# Fitting a minibinder to an AsnC-type regulator

A methionine on one of the target's strands offered its long, flexible side chain to the binder, between a helix bearing acidic residues and a loop carrying leucine and histidine. The target was an AsnC-type transcriptional regulator from the Terrabacteria group, possibly just one domain of it, and a 64-residue minibinder met it with two helices. All structures were modelled, and every gain, loss or tie in binding was computed rather than measured.

Target sequence: MTSTHTTTERRYVDGRTLDEKDNIILDILEHNGRATLAQLAEAASLSISATQSRVQKLEKNGVIVGYRAIIHYPEQTTGTIHAFVSVTPLEYDENANIPEKLEHISGIDSCDAVSGSQVYVLTVTVPTVPQLEDLVTKIHRIVPSNVETTMVLHRYFPR

Starting binder, the first lead: SDEERRRRRRRYIRTARLAIRFIAASRAALARSPEGSRHAKAFRYQIRLLERSLRDTLRKLAAQ

A model of the two together, with the target as the first chain:
């Protein structure tokens, strides 16, 4: 939507640019999803009711997609496998809609189109090696492809 | 059917190969880690889980 030269990106809602107060609200919520309406109203110089209306509009129009807790999971208790799965389709098909076909499959966390020889890289989370193999088989069945799996041995930092 | 059995066997073989590769990589990472470190503990736990998965897979393969 907007250039990255500002600290607060402008976003289009129904083709319209968000205003300064919307951006103040979004910046705060991005760093503190538990910010109260009073905190947002004070920062944006709005009444509480005007602030609530703006937040509801941002949510309704999909500018705010959702909220989530950031949860610490000790490595010793998760037991799950995190992997990168590179998917290189055997044949180009501009009508294949590959990311759309993969979007709803349990265990796939993300799908990125990448530069280089690999076309898509997925991030996956599964509980066991057999379930990883099952997922790879499912991907291959949906998309005739070369599939390459790289297990995350350790994440040194989450950024 | 025989075809279903052959498909299950191939699946178990592929699964075992993944587990073996992941165990080897995890052991290499453990060897690079300081003894007693948090990272070494995590790699040992990971190896235990992978070895359990491999044992279960080999047991299923032997039952085919």
């Amino acid at each position: 939507m907007t250039s990255t030269h500002t600290t607060t990106e402008r976003r289009y809602v129904d083709g319209r640019t968000l205003d300064e107060k919307d951006n103040i609200i979004l910046d705060i919520l991005e760093h503190n999803g538990r910010a109260t309406l009073a905190q947002l109203a004070e920062a944006a110089s709005l009444s509480i009711s005007a602030t609530q209306s703006r937040v509801q509009k941002l949510e309704k129009n999909g500018v705010i997609v959702g909220y989530r807790a950031i949860i610490h999971y000790p490595e010793q208790t998760t037991g799950t496998i995190h992997a990168f799965v590179s998917v290189t389709p055997l044949e180009y098909d501009e009508n294949a809609n590959i990311p759309e076909k993969l979007e709803h499959i349990s265990g796939i966390d993300s799908c990125d189109a990448v530069s280089g020889s690999q076309v898509y890289v997925l991030t996956v989370t599964v509980p066991t090696v057999p379930q990883l193999e099952d997922l790879v088989t499912k991907i291959h069945r949906i998309v005739p492809s070369n599939v390459e799996t790289t297990m995350v041995l350790h994440r040194y930092f989450p950024r | 059917s025989d075809e279903e059995r052959r498909r299950r066997r191939r699946r178990y073989i592929r699964t075992a190969r993944l587990a073996i590769r992941f165990i080897a990589a995890s052991r290499a990472a453990l060897a690079r880690s300081p003894e007693g470190s948090r990272h070494a503990k995590a790699f040992r736990y990971q190896i235990r889980l992978l070895e359990r998965s491999l044992r279960d897979t080999l047991r299923k393969l032997a039952a085919q």

Every edit was in the binder, and residues numbered above 64 belong to the target.

## 1. H39P+A42D+Y45S

On helix 2, H39 hydrogen-bonded to target H154 and touched Y156, A42 met E75, and Y45 bonded to the backbone of Q76. The predicted effect of this mutant on binding was essentially nil. P39 kept both neighbors without the hydrogen bond, S45 had no steady partner, and D42 bonded to H154, perhaps offsetting the losses.

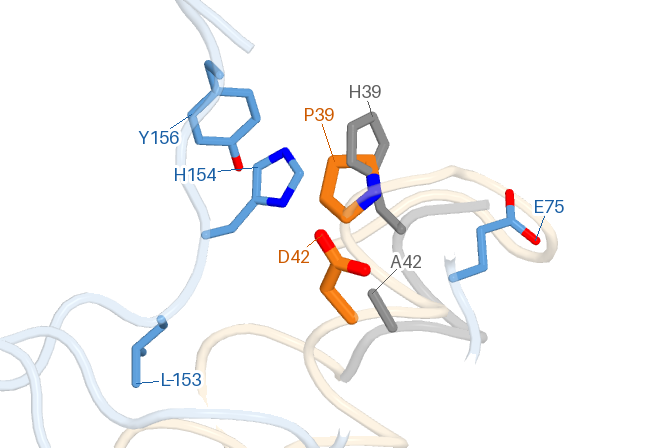
H39P and A42D near target E75, L153, H154 and Y156, with old side chains gray, new ones orange and target residues blue. These views use one predicted model apiece and draw its polar contacts as dashes; the text counts only contacts that most of the models share.

## 2. H39P

Here only the histidine beside target H154 and Y156 was replaced. Predicted affinity held steady. Proline still touched both rings, so the histidine's hydrogen bond appeared dispensable, even without D42.

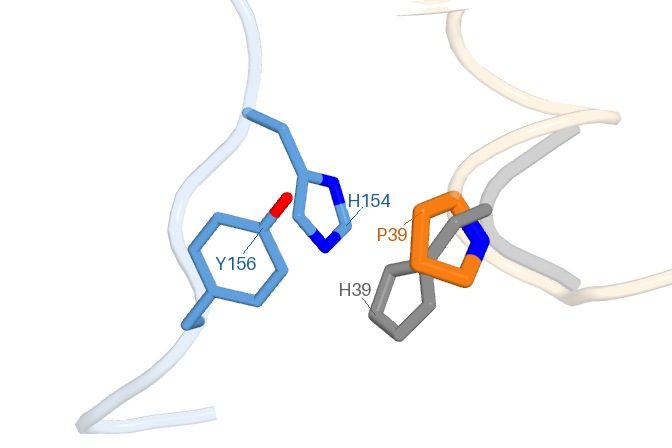
H39P beside target H154 and Y156.

## 3. F22L+F43N

F22, on helix 1, lay against target L132 and M151, while F43, on helix 2, covered L153 and H154. Carrying both edits, the binder was predicted to bind worse than the current lead. L22 reached only M151, N43 only L153, and binder R21 lost its bond to the T149 backbone. The smaller side chains probably covered too little surface, though the blame could not be divided.

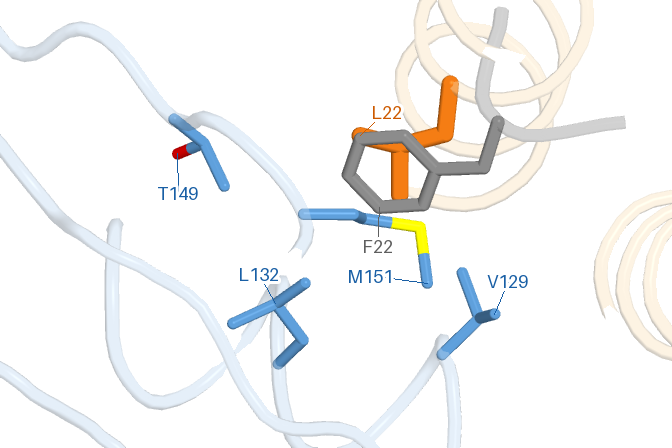
F22L among target V129, L132, T149 and M151.

## 4. L18N+L50I+S53L

L18 rested on target V129 and E133, L50 met M151, and S53 grazed V129 and P130. Expected binding was far weaker than the current lead's, and the mutant could not be placed reliably. A polar amide beside V129 may have been costly, as may the extra bulk at 53.

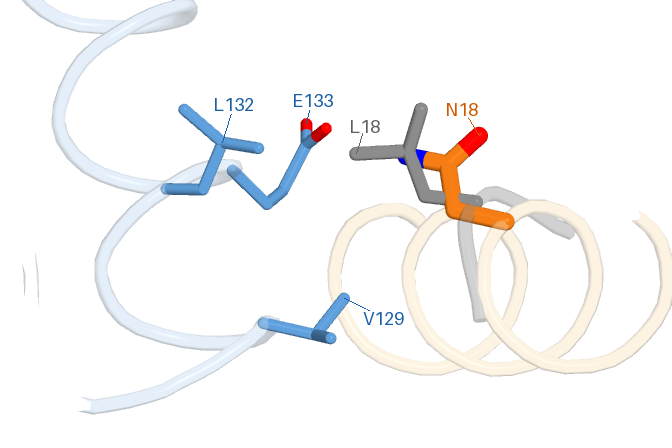
L18N laid onto the earlier pose, near target V129, L132 and E133.

## 5. R14K+A25M

R14 formed a salt bridge with target E133, and little A25 touched L153. Together these edits sharply weakened the predicted interaction, leaving no trustworthy arrangement to inspect. Lysine keeps the charge but lacks arginine's forked hydrogen-bonding head, and methionine may have crowded L153. Either could have been responsible.

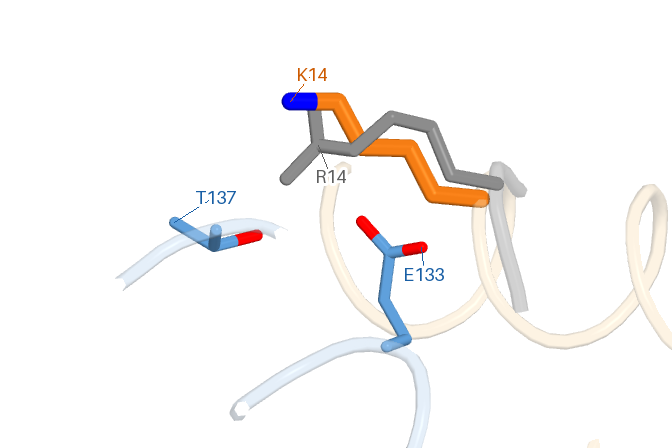
R14K near target E133 and T137.

## 6. L18K+A25F

These edits replaced the leucine against target V129 and E133 and the alanine against L153. The prediction was strongly unfavorable, with no dependable binding mode. Although lysine might have paired with E133, it would also have brought charge next to hydrophobic V129, and phenylalanine may not have fitted an alanine's space.

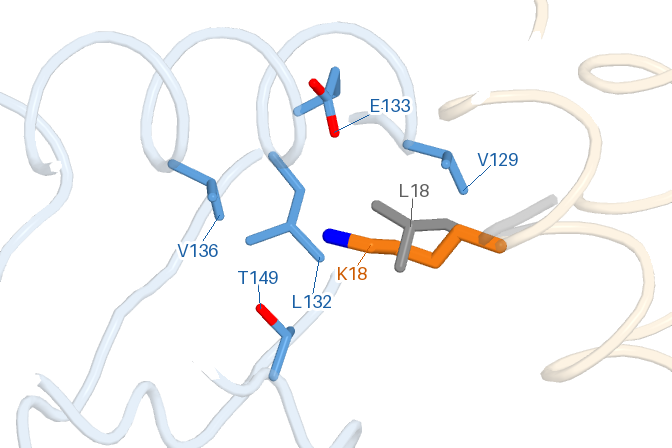
L18K laid onto the earlier pose, near target V129, L132, E133, V136 and T149.

## 7. E35P+A42D+Y45S

E35 sat in a binder loop without a steady partner, whereas A42 touched target E75 and Y45 engaged Q76. Computed affinity stayed about the same. None of the new residues made a lasting contact, which suggested that this edge contributed little in the starting design.

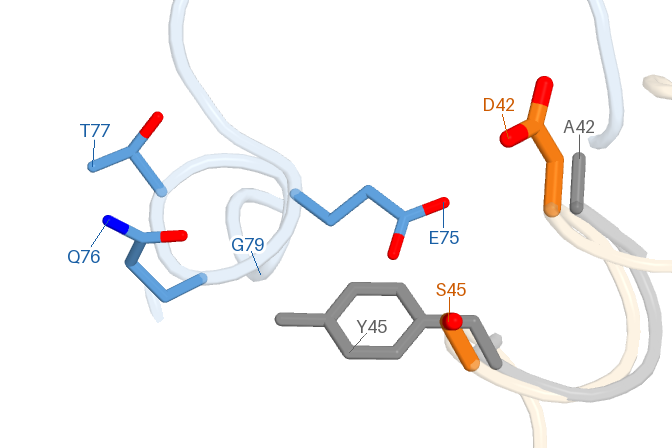
Y45S and A42D near target E75, Q76, T77 and G79.

## 8. L18F+F22S+L49M

L18 and F22 together covered target V129, L132, E133 and M151, and L49 touched G79. This mutant was predicted to bind far worse than the current lead, and its position on the target was uncertain. Serine probably left a hydrophobic gap that a ring at 18 could not fill, although no edit was isolated.

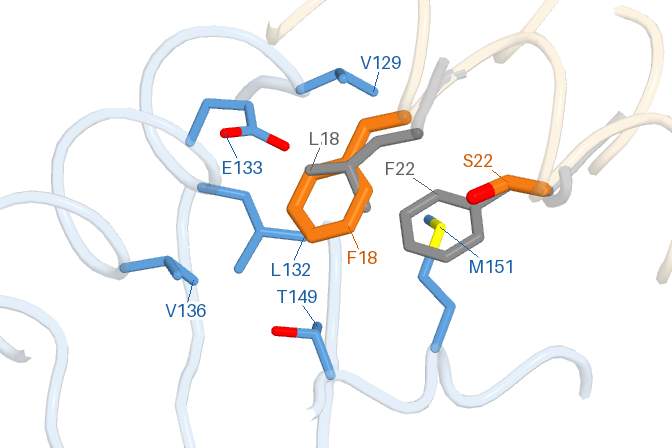
L18F and F22S near target V129, L132, E133, V136, T149 and M151.

## 9. A19Y+S53N

A19 and S53 approached target V129 from different helices, the alanine in contact and the serine only brushing it and P130. Expected binding fell far below the current lead's, and no convincing complex emerged. Both replacements were larger, so crowding around V129 was a plausible cause.

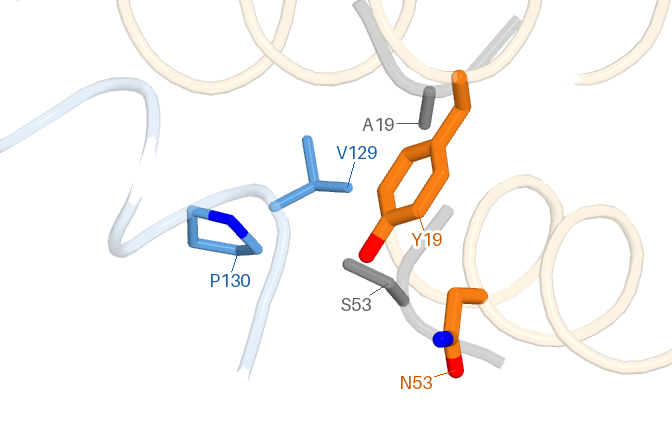
A19Y and S53N around target V129 and P130.

## 10. F22R

This edit exchanged only the ring against target L132 and M151. It greatly weakened the modelled interaction, and the binder no longer docked with any certainty. Burying a charge among hydrophobic side chains was the likely penalty. With mutants 3 and 8, this argued for a large nonpolar residue at 22.

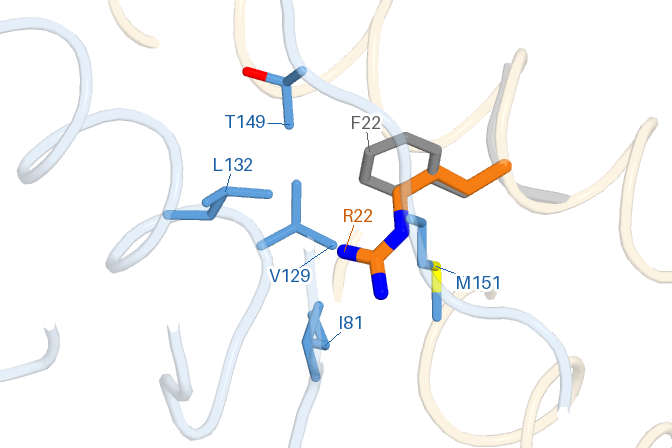
F22R laid onto the earlier pose, among target I81, V129, L132, T149 and M151.

## 11. S26N+Q46N

S26, on helix 1, skimmed target L153, while Q46, on helix 2, lay against M151 and L153. The prediction was favorable, and this mutant became the current lead. N46 kept M151 and hydrogen-bonded to the L153 backbone, binder Y45 now bonded to the G79 backbone, and N26 remained peripheral. The shorter amide at 46 may have been better placed to meet the main chain, but it was never tested alone.

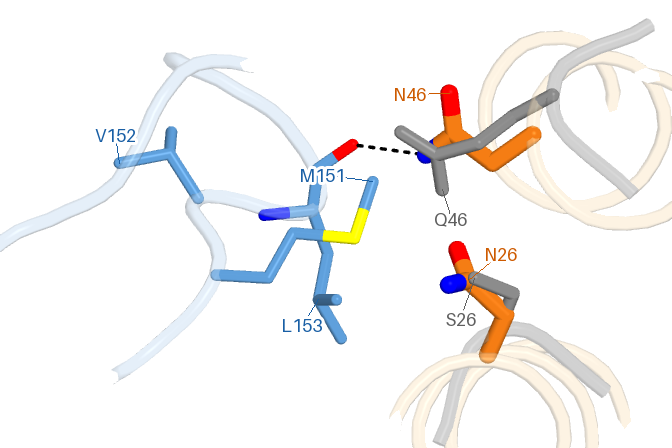
Q46N and S26N beside target M151, V152 and L153.

## 12. R14Y+N26L

R14 held the salt bridge to target E133, and N26 lightly touched M151 and L153. Predicted affinity declined. Y14 met E133 and V136, and L26 settled against M151 and L153, but binder N46 lost M151. Binder R11 picked up E133 while nearing the like-charged R141. The added hydrophobic contact apparently did not repay these disruptions.

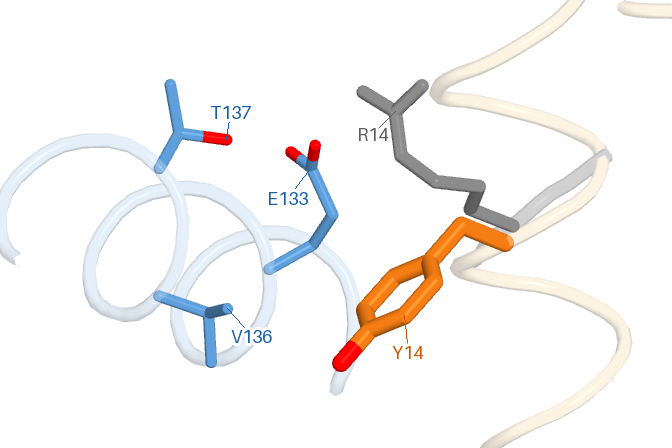
R14Y near target E133, V136 and T137.

## 13. Y45S

In the current lead, Y45 lay along target Q76 and G79 and bonded to the G79 backbone. Carrying Y45S, the binder was predicted to bind better, and it became the current lead.

Serine made no steady contact, but binder L49 gained T80 and I81, and S53 bonded to the V129 backbone. Removing the ring may have let helix 2 settle closer. Mutants 1 and 7 had carried this edit without a net gain, so the benefit probably depended on the surrounding sequence.

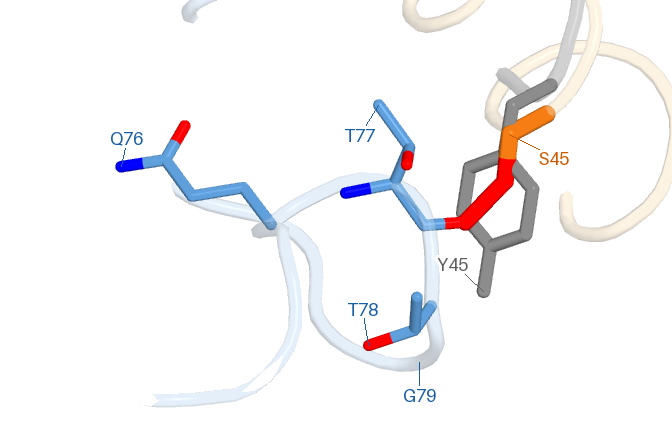
Y45S near target Q76, T77, T78 and G79.

## 14. R14N+R21A+R38Y

R14 paired with target E133, R21 bonded to the T149 backbone, and R38 just reached H154. Expected binding was weaker than the current lead's. N14 offered E133 only a neutral hydrogen bond, A21 had no steady partner, and binder A19 and S53 loosened their hold on V129. Y38 gained H154, seemingly too little to replace the two helix 1 arginines.

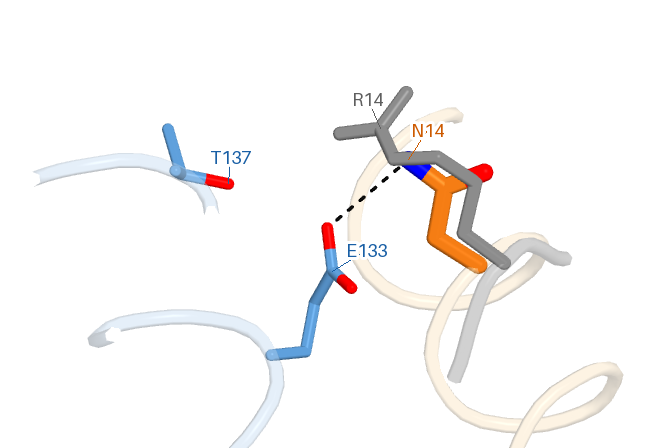
R14N near target E133 and T137.

## 15. T15V+A42D+F43Y

T15 touched target V129 and P130, A42 now met H154, and F43 covered L153 and H154. These edits strengthened the predicted interaction and were carried forward. V15 added contact with E133, D42 hydrogen-bonded to H154, and Y43 kept both partners. Swapping threonine's hydroxyl for a methyl plausibly suited the nonpolar V129 and P130, though the credit could not be assigned.

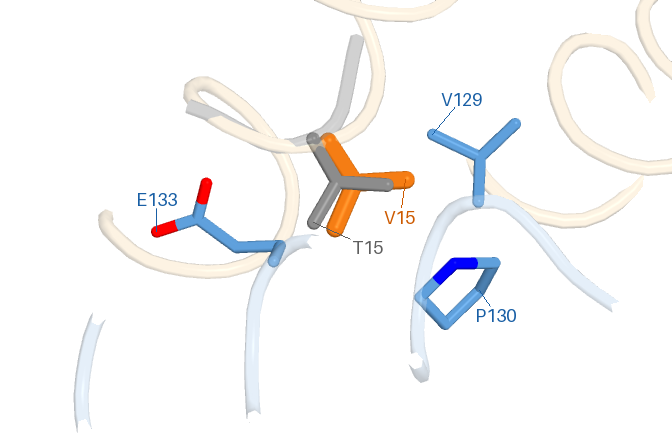
T15V against target V129, P130 and E133.

## 16. A25E+H39P+L49N

A25 now only grazed target L153, H39 touched H154, and L49 spanned G79, T80 and I81. The prediction showed no clear effect, so the current lead stayed. E25 remained marginal and P39 added Y156, while N49 kept only G79 and binder S53 lost V129. The contacts did not explain why those losses were tolerated.

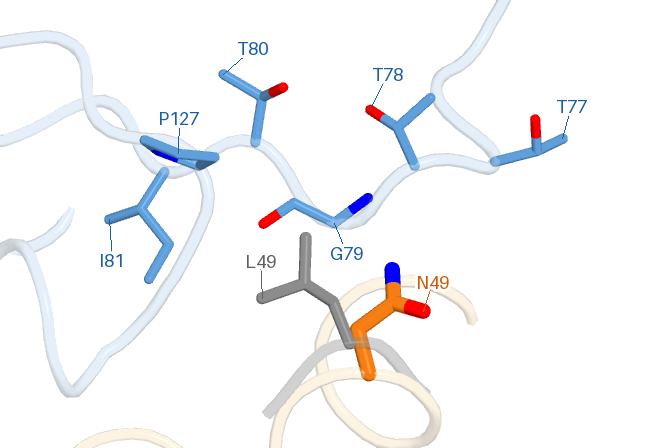
L49N near target T77, T78, G79, T80, I81 and P127.

## What the target wanted

The best design was mutant 15, carrying T15V+S26N+A42D+F43Y+Y45S+Q46N. It was predicted to bind far better than the start, through a confidently modelled interface.

Final binder: SDEERRRRRRRYIRVARLAIRFIAANRAALARSPEGSRHAKDYRSNIRLLERSLRDTLRKLAAQ

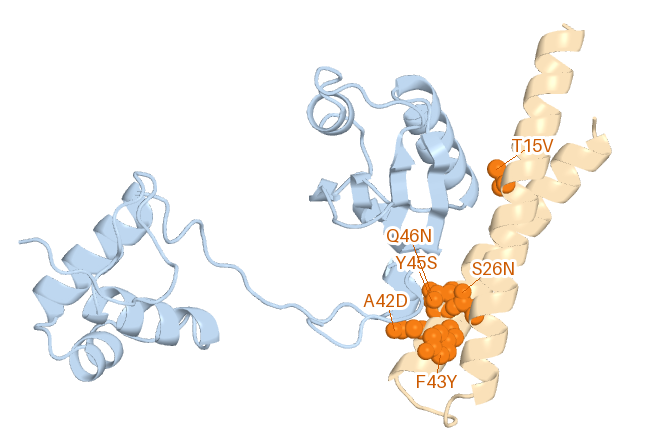
The final complex, target pale blue and binder pale orange, with side chains that differ from the start as orange spheres.

The predictions favored a hydrophobic center, with binder F22 against target L132 and M151, L50 beside M151, and V15, L18 and a small A19 around V129. At the rim, they favored arginines at 11 and 14 for target D134 and E133, and at 21 for the T149 backbone. On helix 2, they favored an aromatic ring at 43 over L153 and H154, asparagine at 46 for the L153 backbone, and serines at 45 and 53. Aspartate at 42 could bond to H154, while position 39 tolerated proline.

The clearest thing to avoid was arginine at 22. With less certainty, because the edits came in groups, the predictions also disfavored shrinking F22, replacing L18 or R14, and adding bulk at 19 or 53 or a large hydrophobic side chain at 25.